Researcher: The target is the Hedgehog/Intein (Hint) domain-containing protein from Acetobacter.

Target sequence: MNIRPGAEIRRGLFTDPYVAPDLFTLRPIVGRELRGELIHRGEPVAEIDGPEILSFHQMADYGWLFLTCGGLEEDFPIATLLSEKFSVLDGAPFPVLPPIGMPNDIWRSGDAAISARFPVMGEEFELQVSPKSTGLLRRSTQWIHIRRILA

Starting minibinder: EERERRRERLEEQYRERLERVDDLQERAAGAEDEEEAEEIEAEADEAQDDLMDFGREFLRVYREA

Modelled complex:
Amino acid sequence: MNIRPGAEIRRGLFTDPYVAPDLFTLRPIVGRELRGELIHRGEPVAEIDGPEILSFHQMADYGWLFLTCGGLEEDFPIATLLSEKFSVLDGAPFPVLPPIGMPNDIWRSGDAAISARFPVMGEEFELQVSPKSTGLLRRSTQWIHIRRILA
Amino acid sequence: EERERRRERLEEQYRERLERVDDLQERAAGAEDEEEAEEIEAEADEAQDDLMDFGREFLRVYREA
């Protein structure tokens, strides 16, 4: 059984409740169909993976998390974390194989955490944001950590 | 072609890592001894980190094709 801290399903809250649903939009990039230009308050601020926004979330004081996709049959969700100054801090795919599809529910599960459910196999994942040093052979900080939640 | 074969090899490697994490998580959930469960969960966490590292590289290559 999946356990969610004190919450029912929060359908319709793919973004934080006090954030305008159009605070961020993606504009297509001609010739780069798998990426999008992120627009904030009418201004381009970044280029991120995936031309379609599934959701976006404020992650504690780390910045903004974007879940995106490309809308293709072999597609999968991609997470991108941007700082408050819109610098890309990290990007990672959900640990799923195409063509598993897209999540049909996304909800906040913590100050710096969200969860997502995929209908195809009933699988749930939790994404947490925190700075984490990589192993001995890597020198970059990883911010995005996605784990499957066992039933 | 050569790019298609590289992509297929990467996809197999990604699948293998996904399956390893799934197996470890299931074994941890099925462990009767709490100490054994914690050891398997730690191994699952390491496998999860490896999966996420590989996923970032997989995403880079997958999008180029």

Modeller: All structures and binding effects here are computed, and only experiments could confirm them.

Researcher: The first edit is D to S at position 49, in the binder's second helix. The aspartate forms a salt bridge with the target's K132. What happens?

Modeller: Predicted affinity falls, so the starting design stays. The serine has no reliably modelled pose, but losing the charge pair is a plausible cause.

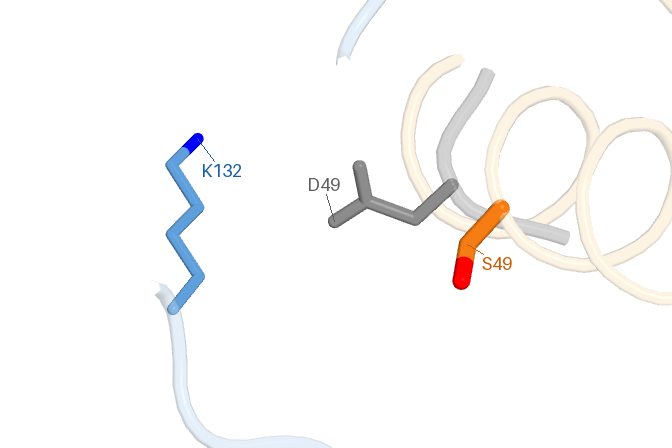
D to S at position 49 beside target K132, with the old side chain gray, the new one orange and target residues blue. Dashes in these pictures mark polar contacts in a single prediction; only those that persist from model to model count as bonds in the text.

Researcher: What about M to D at position 52, on the same helix? The methionine packs against the target's P95 and I146.

Modeller: Computed binding goes up, making this the best design so far. D52 forms a salt bridge with target R147, while binder D45 loses its own bridge to that arginine. Binder Q48 also loses a hydrogen bond to target I146, and binder L51 eases off target P95. Position 52 may be the better place from which to pair with R147.

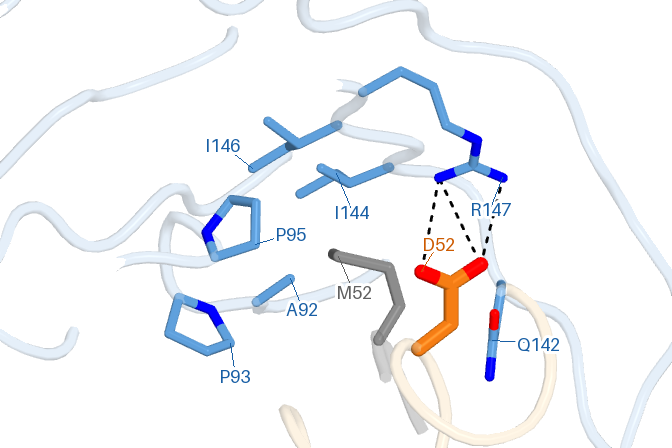
M to D at position 52, with target P95, I146, R147 and their neighbors.

Researcher: Then D to N at position 52, where the aspartate now pairs with target R147?

Modeller: The calculation strongly disfavors it, and D52 stays. Asparagine only grazes target I146, and binder R63 loses its packing against target I78. The amide has nearly the same shape but offers neither aspartate's charge nor methionine's hydrophobic reach, which probably explains the drop.

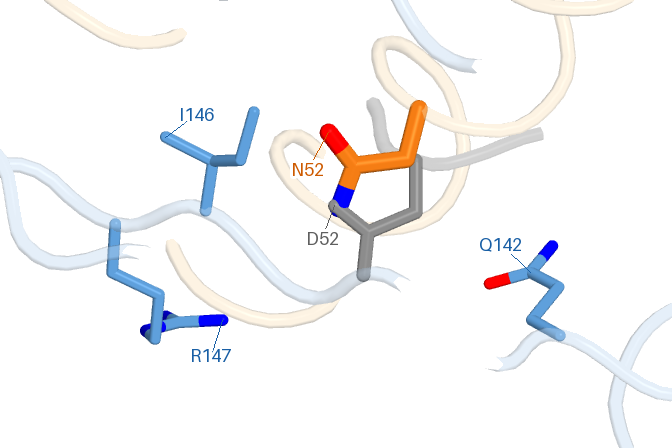
D to N at position 52, with target Q142, I146 and R147.

Researcher: One helical turn away, Q48 rests against target R147. How does Q to E at position 48 fare?

Modeller: Predicted affinity falls sharply, so Q48 is kept. Glutamate retains the packing and adds a salt bridge to R147, but contacts shift farther along the helix. Some appear, while binder R56, L59 and R63 lose contacts with target A92, F76 and L34, respectively. Another acid so near D52 may unsettle the helix's fit.

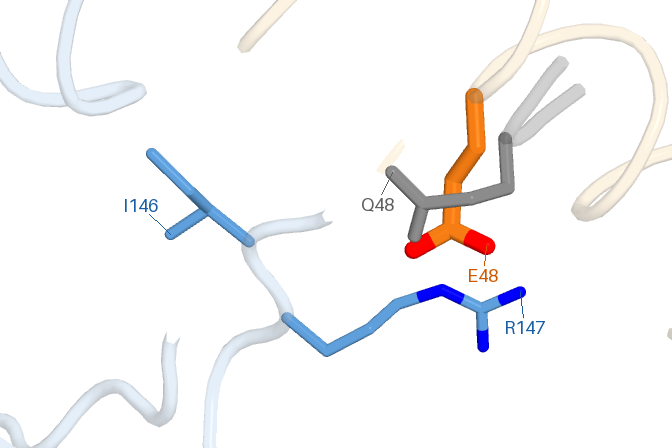
Q to E at position 48, with target I146 and R147.

Researcher: In the first helix, L18 lies against the target's P95, V96 and L97. What does L to I at position 18 do?

Modeller: It is predicted to be beneficial, and this becomes the best design so far. Isoleucine packs against P95, so the gain isn't explained by wider contact. Its branched shape may simply fit this hydrophobic loop better.

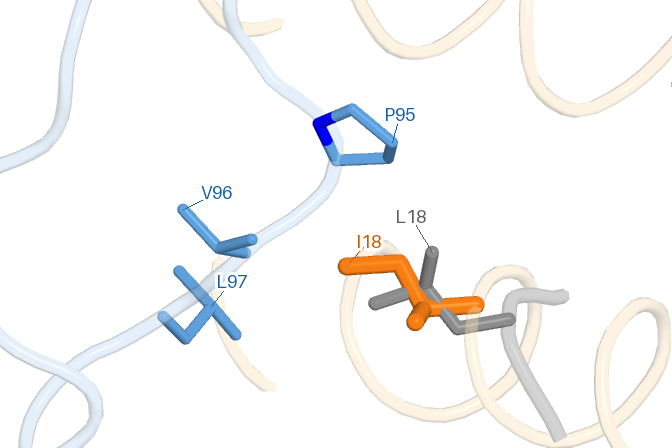
L to I at position 18, with target P95, V96 and L97.

Researcher: And E to H at position 26? That first-helix glutamate has a salt bridge to target R148.

Modeller: Computed binding hardly moves, and the edit isn't adopted. Histidine just brushes target L150, and binder D22 stops packing against R148. The glutamate's bridge appears dispensable.

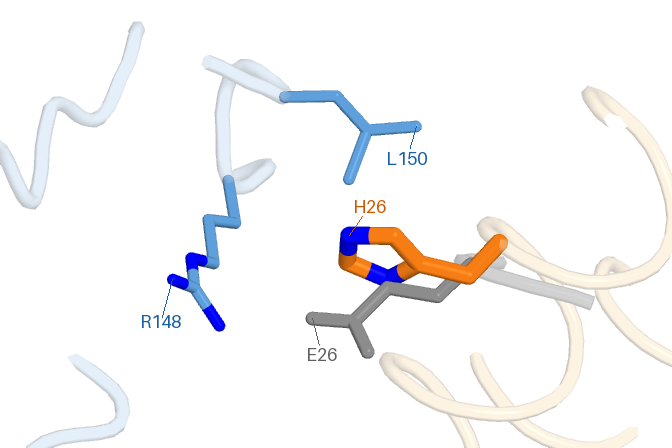
E to H at position 26, with target R148 and L150.

Researcher: Near the end of the second helix, Y62 packs against target L72 and F76. What about Y to F at position 62?

Modeller: That is predicted to be neutral, so tyrosine stays. Phenylalanine touches the same residues, suggesting that the ring makes the contact and the hydroxyl adds little.

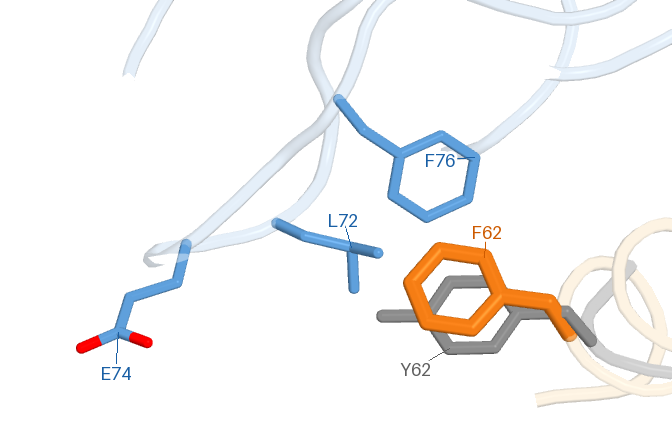
Y to F at position 62, with target L72, E74 and F76.

Researcher: Next is R to V at position 56. This second-helix arginine forms a salt bridge with target D90, packs against A92 and Q142, and hydrogen-bonds to the backbone of I144.

Modeller: Computed binding goes down steeply, and R56 is retained. Valine makes only glancing contact with Q142. Being short and nonpolar, it can replace neither the charge pair nor the hydrogen bond, the likely source of the loss.

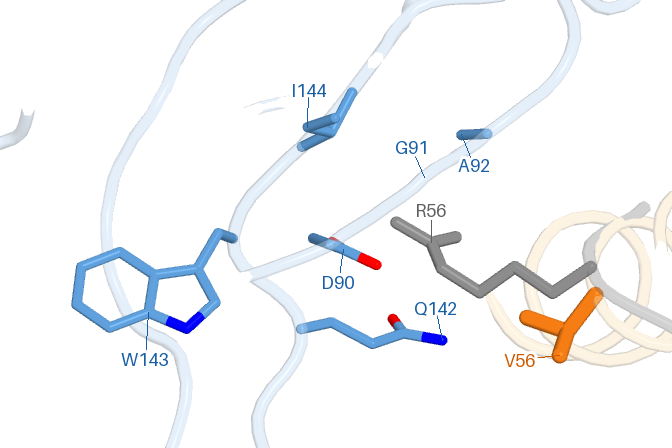
R to V at position 56, with target D90, A92, Q142, I144 and their neighbors.

Researcher: How about Q to N at position 48, shortening the side chain that lies against target R147?

Modeller: Predicted affinity falls, so glutamine remains. Asparagine scarcely reaches target I146 and R147, and binder D52 loses its salt bridge. Taken with the glutamate result, this suggests that both length and neutrality matter here.

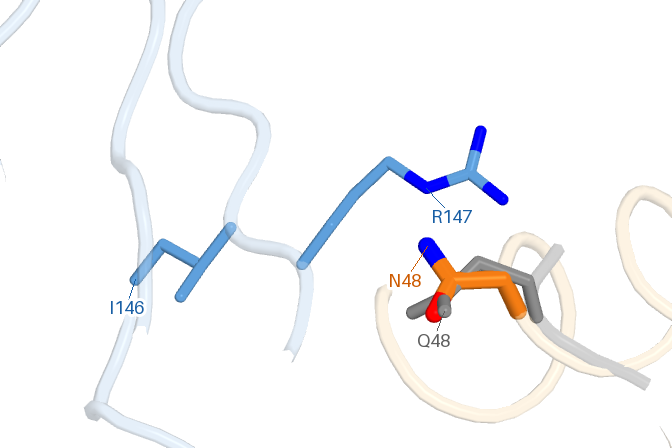
Q to N at position 48, with target I146 and R147.

Researcher: Now a combination: E to H at position 26, I to L at position 40, Y to F at position 62 and A to Q at position 65. E26 pairs with target R148, and Y62 touches target L72 and F76. Neither I40, in the second helix, nor the terminal A65 has a steady target contact.

Modeller: The calculation favors it, and all four edits enter the best design so far. Q65 packs against target R32, F62 keeps F76, H26 skims R148 and L150, and L40 stays clear of the target. Binder F58 gains contact with target L97, while binder D22 loses its packing against R148. The edits at 26 and 62 were each neutral alone, and the others weren't isolated, so no single edit can take the credit.

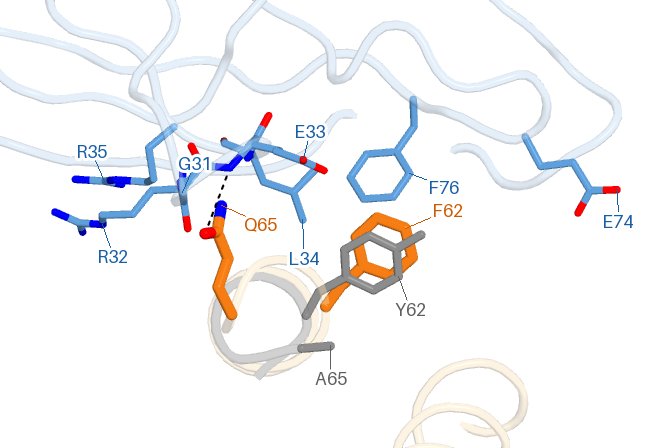
Y to F at position 62 and A to Q at position 65, with target R32, L34, F76 and nearby residues.

Researcher: Another set has Y to L at position 14, R to Q at position 15, Q to D at position 25 and D to F at position 49. In the first helix, Y14 hydrogen-bonds to the backbone of target F94, both Y14 and R15 lean on target L97, and Q25 touches target L150. Binder D49 pairs with target K132.

Modeller: This set is predicted to be strongly deleterious and is dropped. L14 has no lasting target contact, Q15 hardly meets L97, and binder F58 loses L97 too. D25 keeps L150 and bridges to target R147, while F49 trades K132 for packing against target R138. Despite some gains elsewhere, a loosened hold on the F94 to L97 loop and the lost K132 bridge could both contribute, though their shares can't be separated.

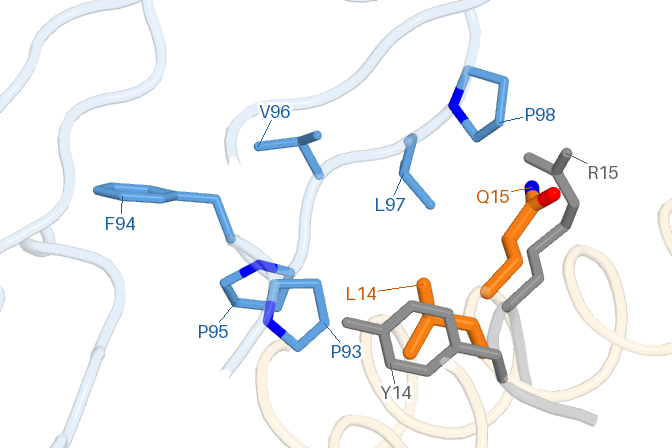
Y to L at position 14 and R to Q at position 15, with target residues P93 to P98.

Researcher: L51, in the second helix, only lightly touches target P95. What follows from L to R at position 51?

Modeller: Computed binding goes down, and leucine stays. Arginine packs against P95 and hydrogen-bonds to the backbone of target I146, but binder Q48 and D52 both lose target R147. A positive charge this close may disrupt an arrangement worth more than the new contacts.

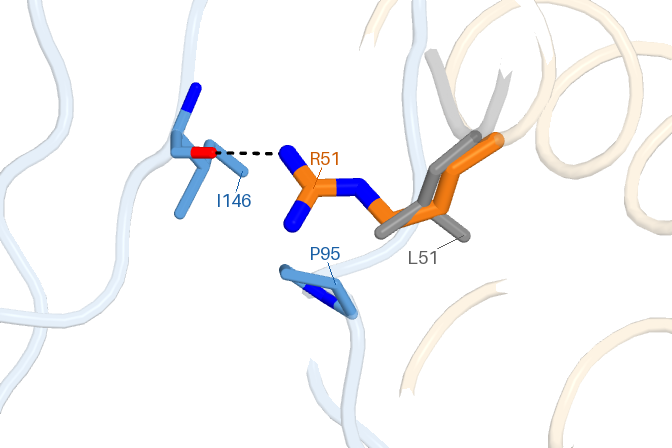
L to R at position 51, with target P95 and I146.

Researcher: And D to S at position 22, where the first helix has a salt bridge to target R148?

Modeller: Predicted affinity is about the same, so D22 remains. Serine hydrogen-bonds to R148, which seems an adequate substitute for the charge pair.

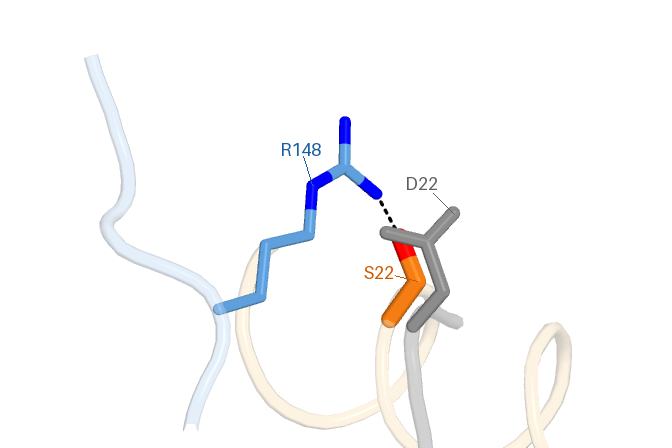
D to S at position 22, with target R148.

Researcher: E11, in the first helix, packs against target L97. What does E to K at position 11 change?

Modeller: The calculation shows no real preference, and E11 is kept. Lysine still meets L97 and adds a salt bridge to target E74, while binder F58 loses L97. The gain and loss may cancel.

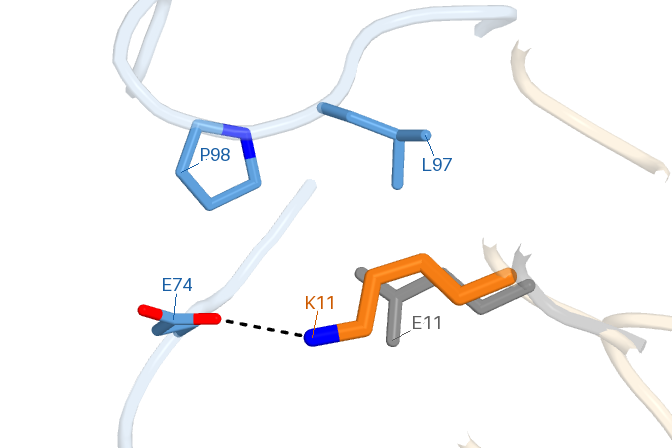
E to K at position 11, with target E74, L97 and P98.

Researcher: What about G to A at position 30, a first-helix site with no steady target contact?

Modeller: It is predicted to be neutral and isn't carried forward. Alanine generally suits helices better than glycine, but it doesn't engage the target here either.

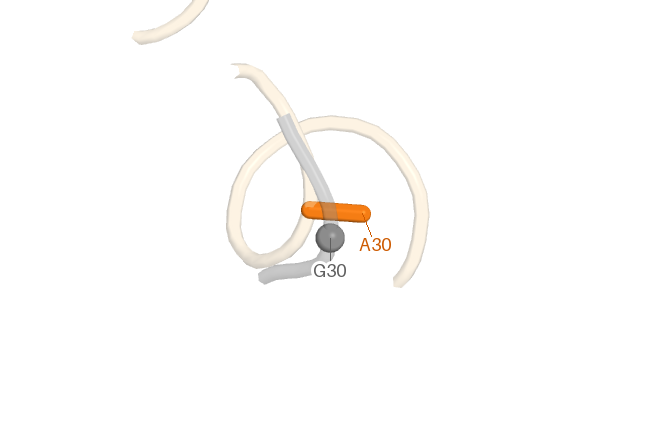
G to A at position 30, with no target residue close enough to be drawn.

Researcher: And Q to I at position 25, where glutamine rests on target L150?

Modeller: Computed binding is essentially unchanged, so Q25 stays. Isoleucine packs against target R148 and L150, and binder H26 also settles against L150. Extra packing at this edge apparently adds little.

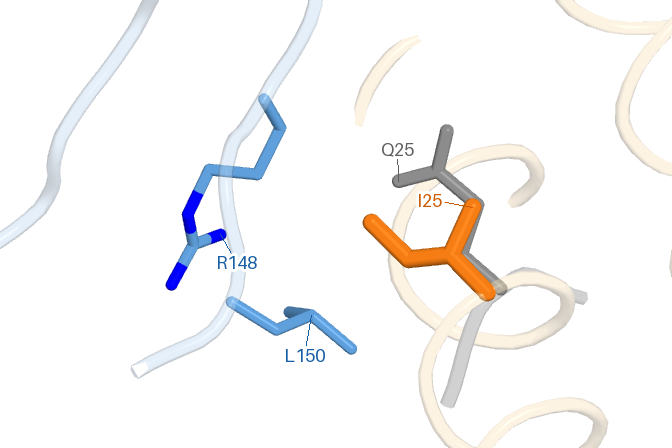
Q to I at position 25, with target R148 and L150.

Researcher: Which design is best overall?

Modeller: The one carrying I18, H26, L40, D52, F62 and Q65. Its predicted affinity is far above the starting design's, and its interface is modelled with confidence.

Final sequence: EERERRRERLEEQYRERIERVDDLQHRAAGAEDEEEAEELEAEADEAQDDLDDFGREFLRVFREQ

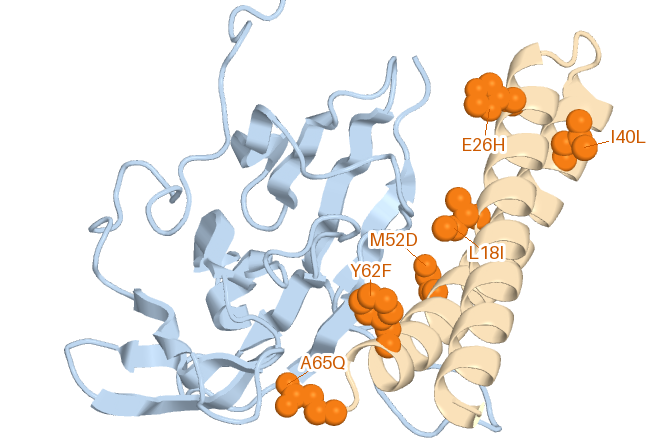
The final complex, with the target pale blue, the binder pale orange and side chains that differ from the start as orange spheres.

Researcher: So what does this target want from a binder?

Modeller: The predictions favor precisely placed charges on the second helix: arginine at 56 for target D90 and the I144 backbone, aspartate at 52 for target R147, and aspartate at 49 for target K132. Position 48 does best with glutamine, long and neutral, beside R147.

They also favor covering the target's hydrophobic P93 to L97 loop, with isoleucine preferred over leucine at binder position 18. Binder Y14, R15, F58 and L59 help cover it, and binder R63 reaches target L34, G50 and D75, though none of these was edited alone. Either tyrosine or phenylalanine at 62 suits target F76. Binder positions 11, 22, 25, 26 and 30 tolerate the substitutions tried.

The calculations argue against removing the charge at 49, 52 or 56, shortening 48, or crowding R147 with an acid at 48 or an arginine at 51. A new salt bridge or hydrogen bond can come with lower predicted affinity when established contacts give way.